# A nanobody against the LeuA allosteric domain, swap by swap

The starting design is a 123-residue nanobody that lays all three CDR loops across a face of strands and helices. Its target is a Thermotogota protein containing the allosteric (dimerisation) domain of 2-isopropylmalate synthase, LeuA. Every structure and every verdict on binding here comes from computation, not measurement.

Target: MTDIKKLENIISQISGVIAARVVPDGDGISEIHVMADASKNSKQVVRDVETAIMASIGSKIDRKIISVAQMSSAHLPKQESRVTSLNIEEDGKKLVVTVTIDVGGESYTGSASGPKTSIQNLKTSALAVIDALEERTEGIFSVDDVRILTLAGKEFLICHITKSEGSEEVSLIGSAELIGDPMKAAASAALDVMLRV

Starting design: EVQVVESGGGLVQPGGSLRLSCAASGFTSSIDGRRVAWYRQAPGNQHERVAIIYGSGRTDYPDSVKGRFTISRDNAKNTGYLQMNSLKSEDTAVYYCARRGLDESANYFLWYWGQGTQVTVSS

Computed backbone of the complex, before any changes:
């Protein structure tokens, strides 16, 4: 049985997609309705949706069941800054994290490496965000600690970053709700800091 | 220990060209040191960044050198380059290369600087 809500969530996470509705037909899919912003053309959105579904359920679908309603940028609020992708690769005994971040309609890419330990992996994810946003910021940023806290039944990733500029140091806390991927949550928490500096 | 060494400076006539090199050693990851920046300082002036190449490969230049200077890198050789064309007397300075990598504790990024190489543009 295809999990329609899971597919809708996966499609909604595609860059440029605002909302998605999947209409089932027995064990298959009869229609996919996608609302997208103007960041990419509708043919690219269809291709991205097709790719995401193939990756999710292993079945190729007919592109003709995918319909895209594209909203002009004049009708949309400005997109919030966010981590749009996070890729992890190994480089010997180290982990390499590459992030892509959208800020104010512009895309930034950053990378960092570090030892493969549970806490250091999270710090490396945060460092990749710092790397991505270096050109927009001044100072030296140190990722001091990363913690996961449970508050009111929800998990949050908390990142403590020190900014040093000249003789001054400022202590900053960033946070993000941990839903699934702690590496992406760490990047989002670091982004929370970097947007306020 | 990370070391950065510049080479390729010298005396050149106005309109001439030079290629500066920036060799690095001691980085422990293949992605460290990919960010390369070149700065220059003439006597009595503050440091000026004249080129940067980011980890992504994107480059940036101030107007004073745009179109004349080109930064590049060879990550396999751990070496950055600055091609300087159409040199002018005002380009006379000590040129410094900076490479970015993680500190020993892997907590923050540092810029590692070379000793500088002199470029003199005169008749």
């Amino acid at each position: 049985m295809t999990d329609i809500k899971k597919l809708e969530n996966i499609i909604s996470q595609i860059s440029g997609v605002i909302a998605a509705r999947v209409v089932p037909d027995g064990d298959g899919i009869s229609e996919i309705h996608v609302m997208a912003d103007a960041s990419k053309n509708s043919k690219q959105v269809v291709r991205d949706v097709e790719t995401a579904i193939m990756a999710s359920i292993g079945s190729k679908i007919d592109r003709k069941i995918i319909s895209v309603a594209q909203m002009s940028s004049a009708h949309l609020p400005k997109q919030e800054s966010r981590v749009t992708s996070l890729n992890i690769e190994e480089d010997g005994k180290k982990l390499v994290v590459t992030v892509t971040i959208d800020v104010g309609g512009e895309s930034y890419t950053g990378s960092a490496s570090g030892p493969k330990t549970s806490i250091q992996n999270l710090k490396t994810s945060a460092l990749a965000v710092i790397d991505a946003l270096e050109e927009r910021t001044e100072g030296i940023f140190s990722v001091d600690d990363v913690r996961i806290l449970t508050l009111a039944g929800k998990e949050f990733l908390i990142c403590h970053i020190t900014k040093s500029e000249g003789s001054e140091e400022v202590s900053l806390i960033g946070s993000a709700e941990l839903i699934g991927d702690p590496m992406k949550a760490a990047a989002s928490a670091a982004l929370d800091v970097m947007l306020r500096v | 220990e990370v070391q950065v060494v510049e080479s390729g400076g010298g005396l050149v006539q106005p309109g001439g060209s030079l290629r500066l090199s920036c060799a690095a050693s001691g980085f422990t990851s293949s992605i460290d040191g990919r960010r390369v920046a070149w700065y220059r300082q003439a006597p009595g002036n503050q440091h000026e960044r004249v080129a940067i190449i980011y980890g992504s490969g994107r480059t940036d230049y101030p107007d004073s050198v745009k179109g004349r200077f080109t930064i590049s890198r060879d990550n396999a050789k751990n070496t950055g380059y600055l091609q300087m064309n159409s040199l002018k007397s005002e380009d006379t300075a000590v040129y410094y290369c900076a490479r970015r990598g993680l500190d020993e504790s892997a907590n923050y990024f540092l810029w590692y600087w070379g000793q500088g190489t002199q470029v003199t543009v005169s008749s």

Numbering runs sequentially along each chain, not by an antibody scheme. CDR1 sits by target Asp91, Lys94 and the strand from Ser111 to Ser113. Binder Arg35, Arg58 and Arg100 face an acidic helix carrying target Asp131, Glu134 and Glu135. CDR3 covers target Leu127 and runs alongside the strand from Ile140 to Val143.

## Trial 1: p.Ser29Gln

Binder Ser29, in CDR1, hydrogen-bonds to target Asp91 and Ser113. Introducing p.Ser29Gln lowers the predicted affinity, and the starting design remains the baseline. The variant has no reliable pose, perhaps because glutamine is too long for a site that suits a short hydroxyl.

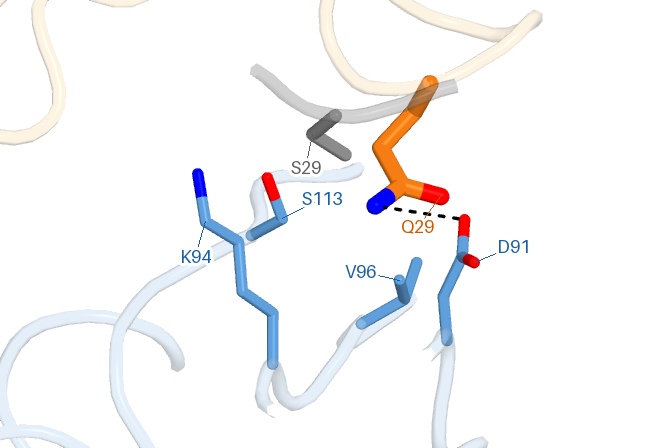
The p.Ser29Gln swap, old side chain gray and new one orange, with target Asp91, Lys94, Val96 and Ser113 in blue. Only one of the repeated predictions is pictured each time, with dashes for its possible hydrogen bonds; the description keeps to bonds found in a majority of the models.

## Trial 2: p.Arg35Val

In CDR1, Arg35 forms salt bridges with target Asp131 and Glu134 and hydrogen-bonds to the Asp131 backbone. With p.Arg35Val in place, the baseline is predicted to be far outperformed, and the swap is carried forward. Valine makes no lasting target contact, so contacts alone don't explain the gain. Binder Arg100 already engages the same acids, and a second arginine may have crowded them.

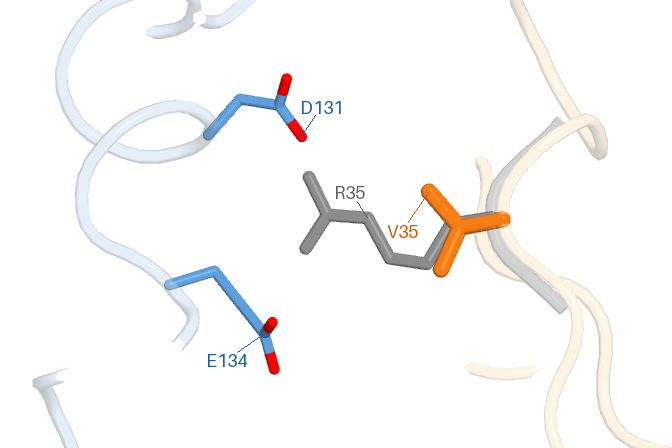
The p.Arg35Val swap with target Asp131 and Glu134.

## Trial 3: p.Ala106Leu

The backbone of CDR3 Ala106 hydrogen-bonds to target Gln120. When p.Ala106Leu is tried, modelled binding drops sharply. Leucine only grazes target Ser142 and Val143, while binder Asn107 trades its hydrogen bond to target Lys123 for one to Gln120. The extra bulk probably makes the loop sit differently.

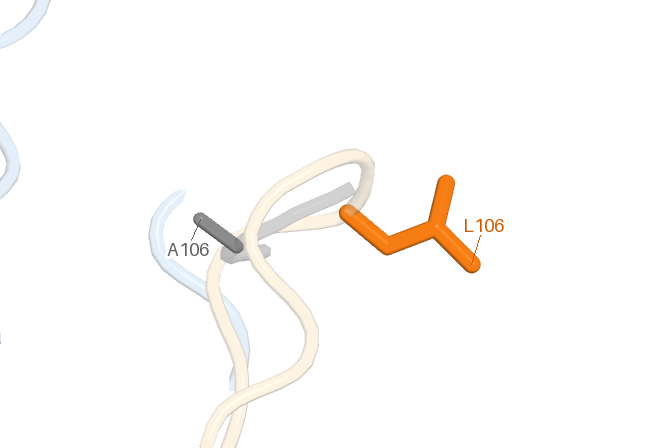
The p.Ala106Leu swap, old binder laid onto the new pose, with no target residue near enough to draw.

## Trial 4: p.Thr28Asp

Thr28, in CDR1, hydrogen-bonds to target Lys94. The computed outcome of p.Thr28Asp is a loss of binding. Aspartate rests against the lysine with neither a hydrogen bond nor a salt bridge. The charges are complementary, but the geometry apparently is not.

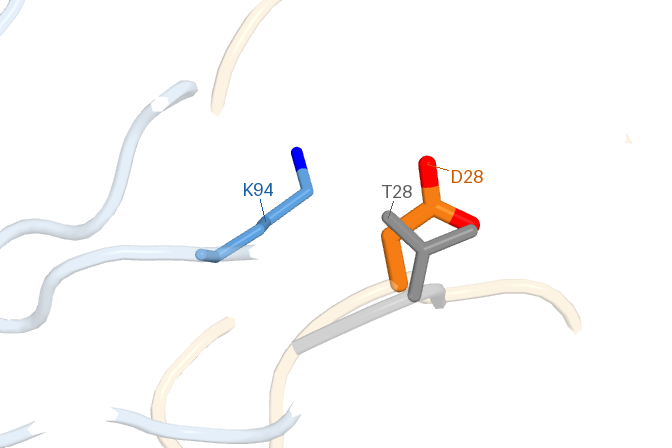
The p.Thr28Asp swap with target Lys94.

## Trial 5: p.Tyr108Arg

CDR3 Tyr108 lies against target Ile140 and Ser142. Given p.Tyr108Arg, the variant is expected to far surpass the baseline in binding, and it takes over that role.

Arginine covers the same residues, and the differences lie elsewhere. Binder Ser56, Leu102 and Glu104 gain contacts with target Glu135, Ala112 and Lys94 respectively, while CDR1 loses its Ser30 hydrogen bonds to target Asp91 and its contact with target Val96. A long, flexible side chain may let the binder settle better than a rigid ring does.

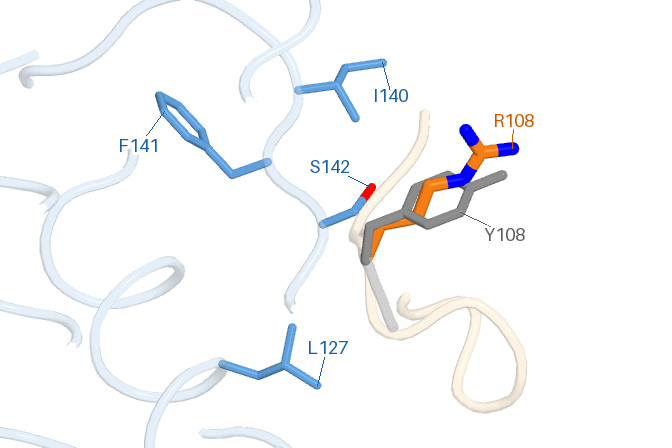
The p.Tyr108Arg swap with target Leu127, Ile140, Phe141 and Ser142.

## Trial 6: p.Ala106Gly

Binder Ala106 now only brushes target Ser142. The p.Ala106Gly swap weakens predicted binding. Glycine skims target Leu127, and CDR1 regains its lost contacts, but binder Leu102 leaves target Ala112 and Ser113, and binder Ser56 releases target Glu135. In this setting, the methyl group may help hold the loop's shape.

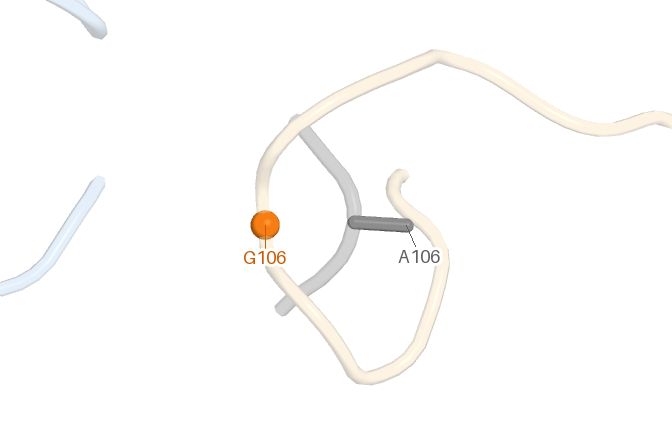
The p.Ala106Gly swap, with no target residue close enough to show.

## Trial 7: p.Arg108Asn

Binder Arg108 stretches over target Ile140 and Ser142. Introducing p.Arg108Asn lowers the computed affinity, so arginine stays. Asparagine hydrogen-bonds to Ser142 but no longer covers Ile140. Reach along this strand seems to be worth more than an added polar contact.

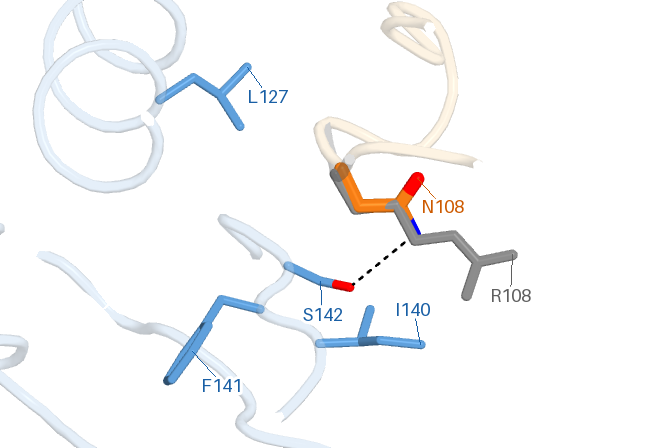
The p.Arg108Asn swap with target Leu127, Ile140, Phe141 and Ser142.

## Trial 8: p.Ser30Gly, p.Tyr54Ser and p.Arg58His

CDR1 Ser30 grazes target Asp91. In CDR2, Tyr54 leans on target Glu134 and Glu135, and Arg58 forms a salt bridge with the latter. If all three swaps go ahead, the baseline is predicted to be much the better binder.

Gly30 has no stable contact, and Ser54 scarcely reaches the glutamates. His58 meets target Tyr108, Glu135 and the Ser107 backbone, but without a salt bridge. Losing both ring and charge is a plausible cause, though no swap is isolated.

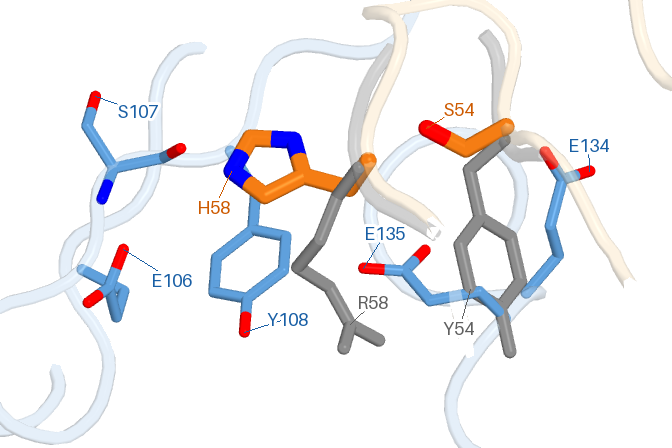
The p.Arg58His and p.Tyr54Ser swaps, old binder laid onto the new pose, with target Ser107, Tyr108, Glu134 and Glu135.

## Trial 9: p.Asp32Gly, p.Ser56Asp and p.Ala106Gly

CDR1 Asp32 has no steady partner on the target, CDR2 Ser56 hydrogen-bonds to target Glu135, and CDR3 Ala106 brushes target Ser142. With these swaps tried together, modelled binding falls steeply. No dependable pose emerges. An aspartate beside Glu135 could be repelled, and the glycines could loosen their loops.

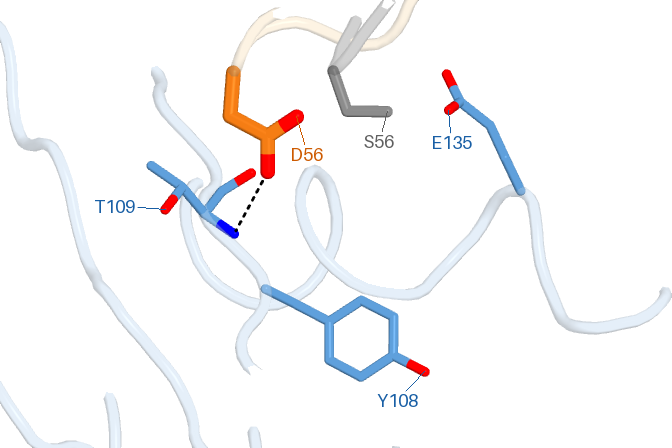
The p.Ser56Asp swap with target Tyr108, Thr109 and Glu135.

## Trial 10: p.Leu102Ile

CDR3 Leu102 nestles against target Ala112, Ser113 and Leu127. The predicted outcome of p.Leu102Ile is no real change in binding, and the baseline keeps leucine. Isoleucine holds Ala112 and Ser113 but loses Leu127. Added packing by binder Ile31 and Glu104 may offset this and other losses.

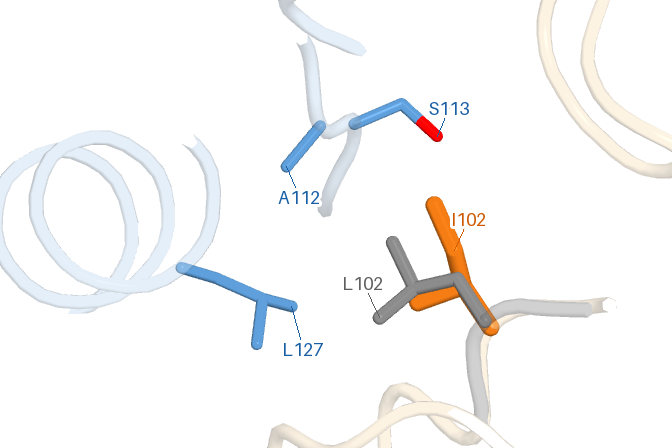
The p.Leu102Ile swap with target Ala112, Ser113 and Leu127.

## Trial 11: p.Ile31Leu

Ile31, in CDR1, sits on target Ser111 and Ala112. Given p.Ile31Leu, the variant is expected to roughly equal the baseline in binding, and it is not adopted. Leucine makes the same contacts, suggesting that this patch accepts either branching pattern.

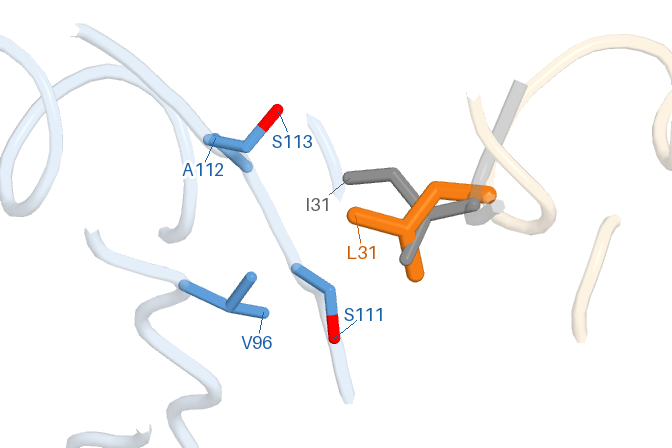
The p.Ile31Leu swap with target Val96, Ser111, Ala112 and Ser113.

## Trial 12: p.Ile31Thr, p.Ser56Asp and p.Glu104Arg

Binder Ile31 covers target Ser111 and Ala112, and binder Ser56 bonds to target Glu135. CDR3 Glu104 lies against target Gly114, with a salt bridge to Lys94 and a hydrogen bond to Ser113. Together the swaps greatly weaken predicted binding, and the binder cannot be placed with confidence. Charge is a likely culprit, since arginine would face a lysine and aspartate a glutamate, but the smaller, more polar threonine may contribute.

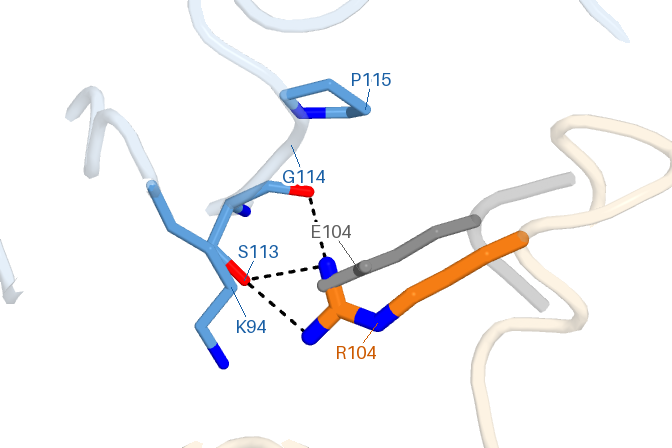
The p.Glu104Arg swap with target Lys94, Ser113, Gly114 and Pro115.

## Trial 13: p.Ser30His

Binder Ser30 makes only glancing contact with target Asp91. Introducing p.Ser30His keeps the modelled affinity about level, and the baseline stands. Histidine touches Asp91 just as lightly, so this position probably contributes little.

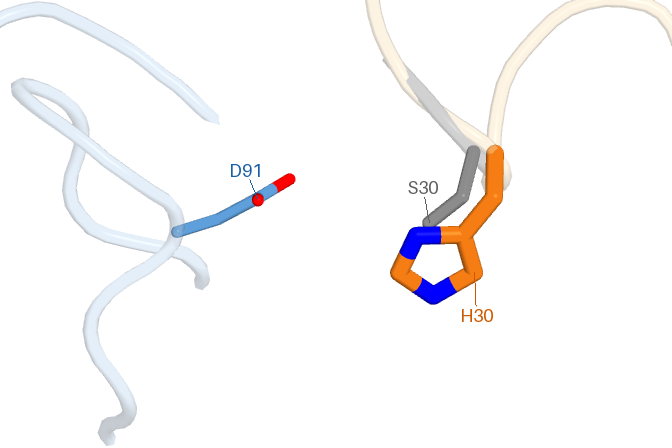
The p.Ser30His swap, old binder laid onto the new pose, with target Asp91.

## Trial 14: p.Asp60Asn, p.Ala106Gly and p.Leu110Glu

Neither CDR2 Asp60 nor CDR3 Leu110 consistently touches the target, and binder Ala106 brushes target Ser142. With all three swaps made, the baseline is predicted to be outperformed as a binder, and the set is carried forward.

Asn60 stays off the target, Gly106 grazes target Gln120 and Leu127, and Glu110 grazes target Ile140. Nearby, binder Phe109 gains a backbone-to-backbone hydrogen bond with target Phe141, and binder Trp111 settles on target Ile140. Closer pairing with that strand may outweigh contacts lost by binder Ser56 and Leu102. Glycine alone was unfavorable, so one or both companions presumably matter.

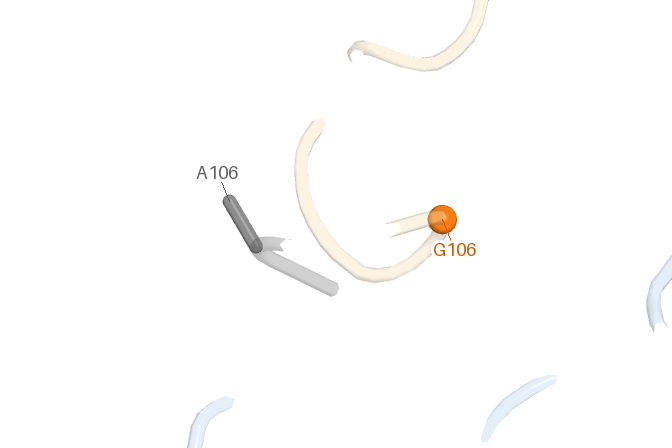
The p.Ala106Gly swap, old binder laid onto the new pose, with no target residue near enough to draw.

## Trial 15: p.Ile31Asn, p.Arg100Trp and p.Trp111Glu

Binder Ile31 now spans target Ser111 to Ser113. In CDR3, Arg100 forms salt bridges with target Asp131 and Glu134, and Trp111 rests on target Ile140. When these swaps are tried, computed binding drops heavily, and no convincing pose remains. Each removes chemistry suited to its partner, whether nonpolar surface or positive charge, so any could be responsible.

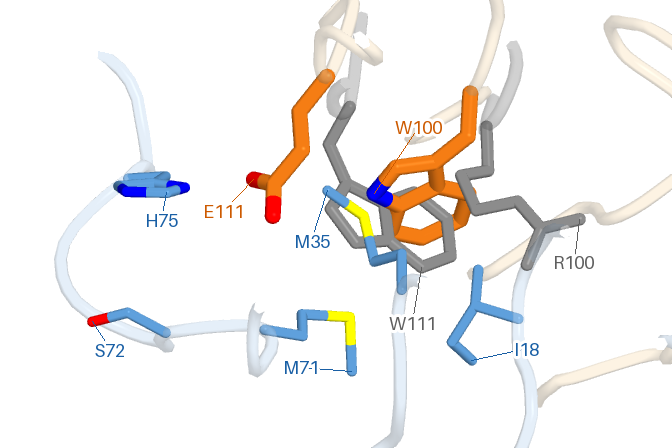
The p.Arg100Trp and p.Trp111Glu swaps, old binder laid onto the new pose, with target Ile18, Met35, Met71, Ser72 and His75.

## Trial 16: p.Arg100Asn

Here binder Arg100, the partner of target Asp131 and Glu134, changes alone. The outcome of p.Arg100Asn is a large predicted loss of binding, with no trustworthy pose. Short, neutral asparagine cannot replace the salt bridges, which suggests that this arginine anchors the complex.

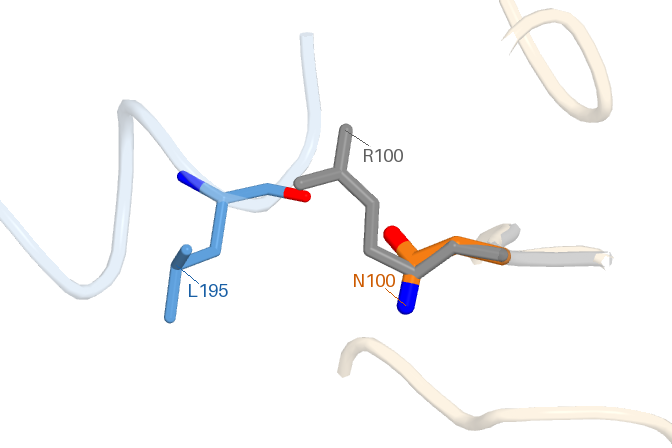
The p.Arg100Asn swap, old binder laid onto the new pose, with target Leu195.

## Trial 17: p.Tyr54Asn

CDR2 Tyr54 lies over target Glu134 and Glu135. Given p.Tyr54Asn, the variant is expected to fall far short of the baseline in binding. Asparagine instead hydrogen-bonds to the backbones of target Thr109 and Asp131. Meanwhile binder Thr28, Arg34 and Leu102 lose their respective holds on target Lys94, Asp131 and Leu127. The ring probably helps seat the whole binder in a way that new hydrogen bonds cannot replace.

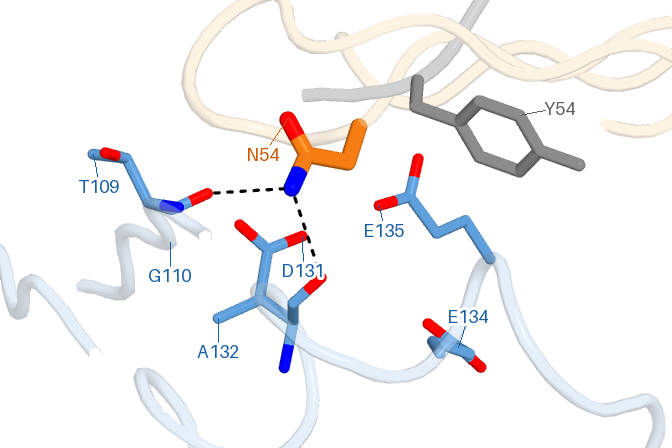
The p.Tyr54Asn swap with target Thr109, Asp131, Glu134 and Glu135.

## Trial 18: p.Ile31Met, p.Arg34Lys and p.Arg58Gln

In CDR1, Ile31 covers target Ser111 to Ser113, and Arg34 pairs with target Asp131. CDR2 Arg58 pairs with target Glu135 and bonds to the Ser107 backbone. These swaps severely weaken modelled binding and leave the pose uncertain. Replacing both arginines may undo the grip on the acidic helix, though methionine's share cannot be separated.

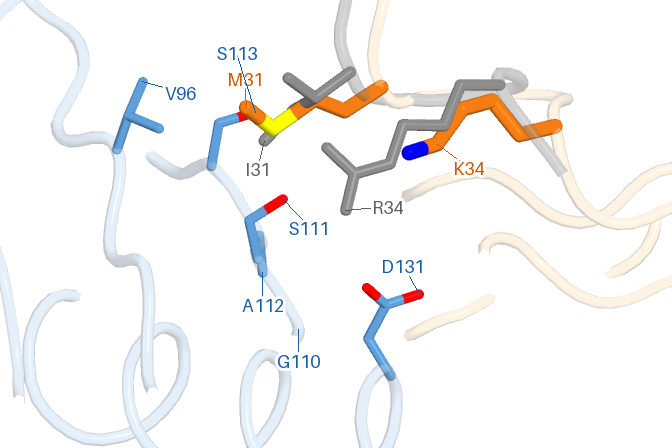
The p.Ile31Met and p.Arg34Lys swaps with target Val96, Ser111, Ala112, Ser113 and Asp131.

## The final design and what the target wants

The best design comes from trial 14 and is predicted to bind far better than the start, with a confidently modelled interface. It carries p.Arg35Val, p.Asp60Asn, p.Ala106Gly, p.Tyr108Arg and p.Leu110Glu.

Final design: EVQVVESGGGLVQPGGSLRLSCAASGFTSSIDGRVVAWYRQAPGNQHERVAIIYGSGRTNYPDSVKGRFTISRDNAKNTGYLQMNSLKSEDTAVYYCARRGLDESGNRFEWYWGQGTQVTVSS

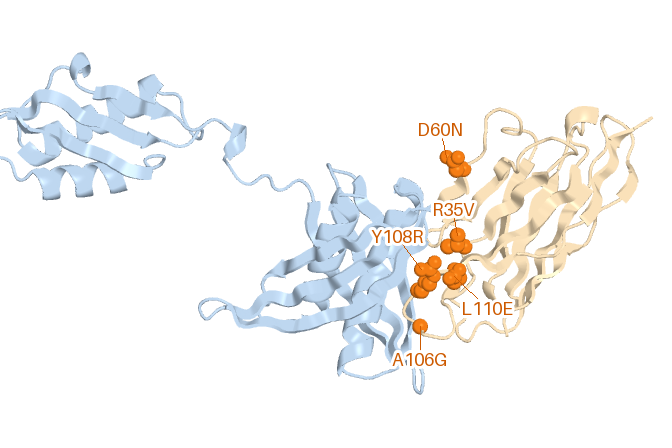
The final complex, target pale blue and binder pale orange, with side chains that differ from the start as orange spheres.

At the target's acidic helix, the predictions favor well-placed arginines beside an aromatic ring. The evidence is clearest for binder Arg100 and Tyr54, since Arg34 and Arg58 change only in combinations. More charge is not always better: binder position 35 does far better with valine.

Along target Ile140 to Val143, they favor backbone pairing through binder Asn107 and Phe109, with packing from Trp111 and a long arginine at 108. Binder Leu102 and Phe109 give target Leu127 nonpolar cover. In CDR1, the preference is for small hydroxyl side chains at 28 and 29, and isoleucine or leucine at 31.

The predictions argue against bulk at binder position 106, or glycine there on its own, and against short polar replacements at 54, 100 or 108. More tentatively, they discourage like charges facing each other, as with an acid at binder position 56 or a base at 104.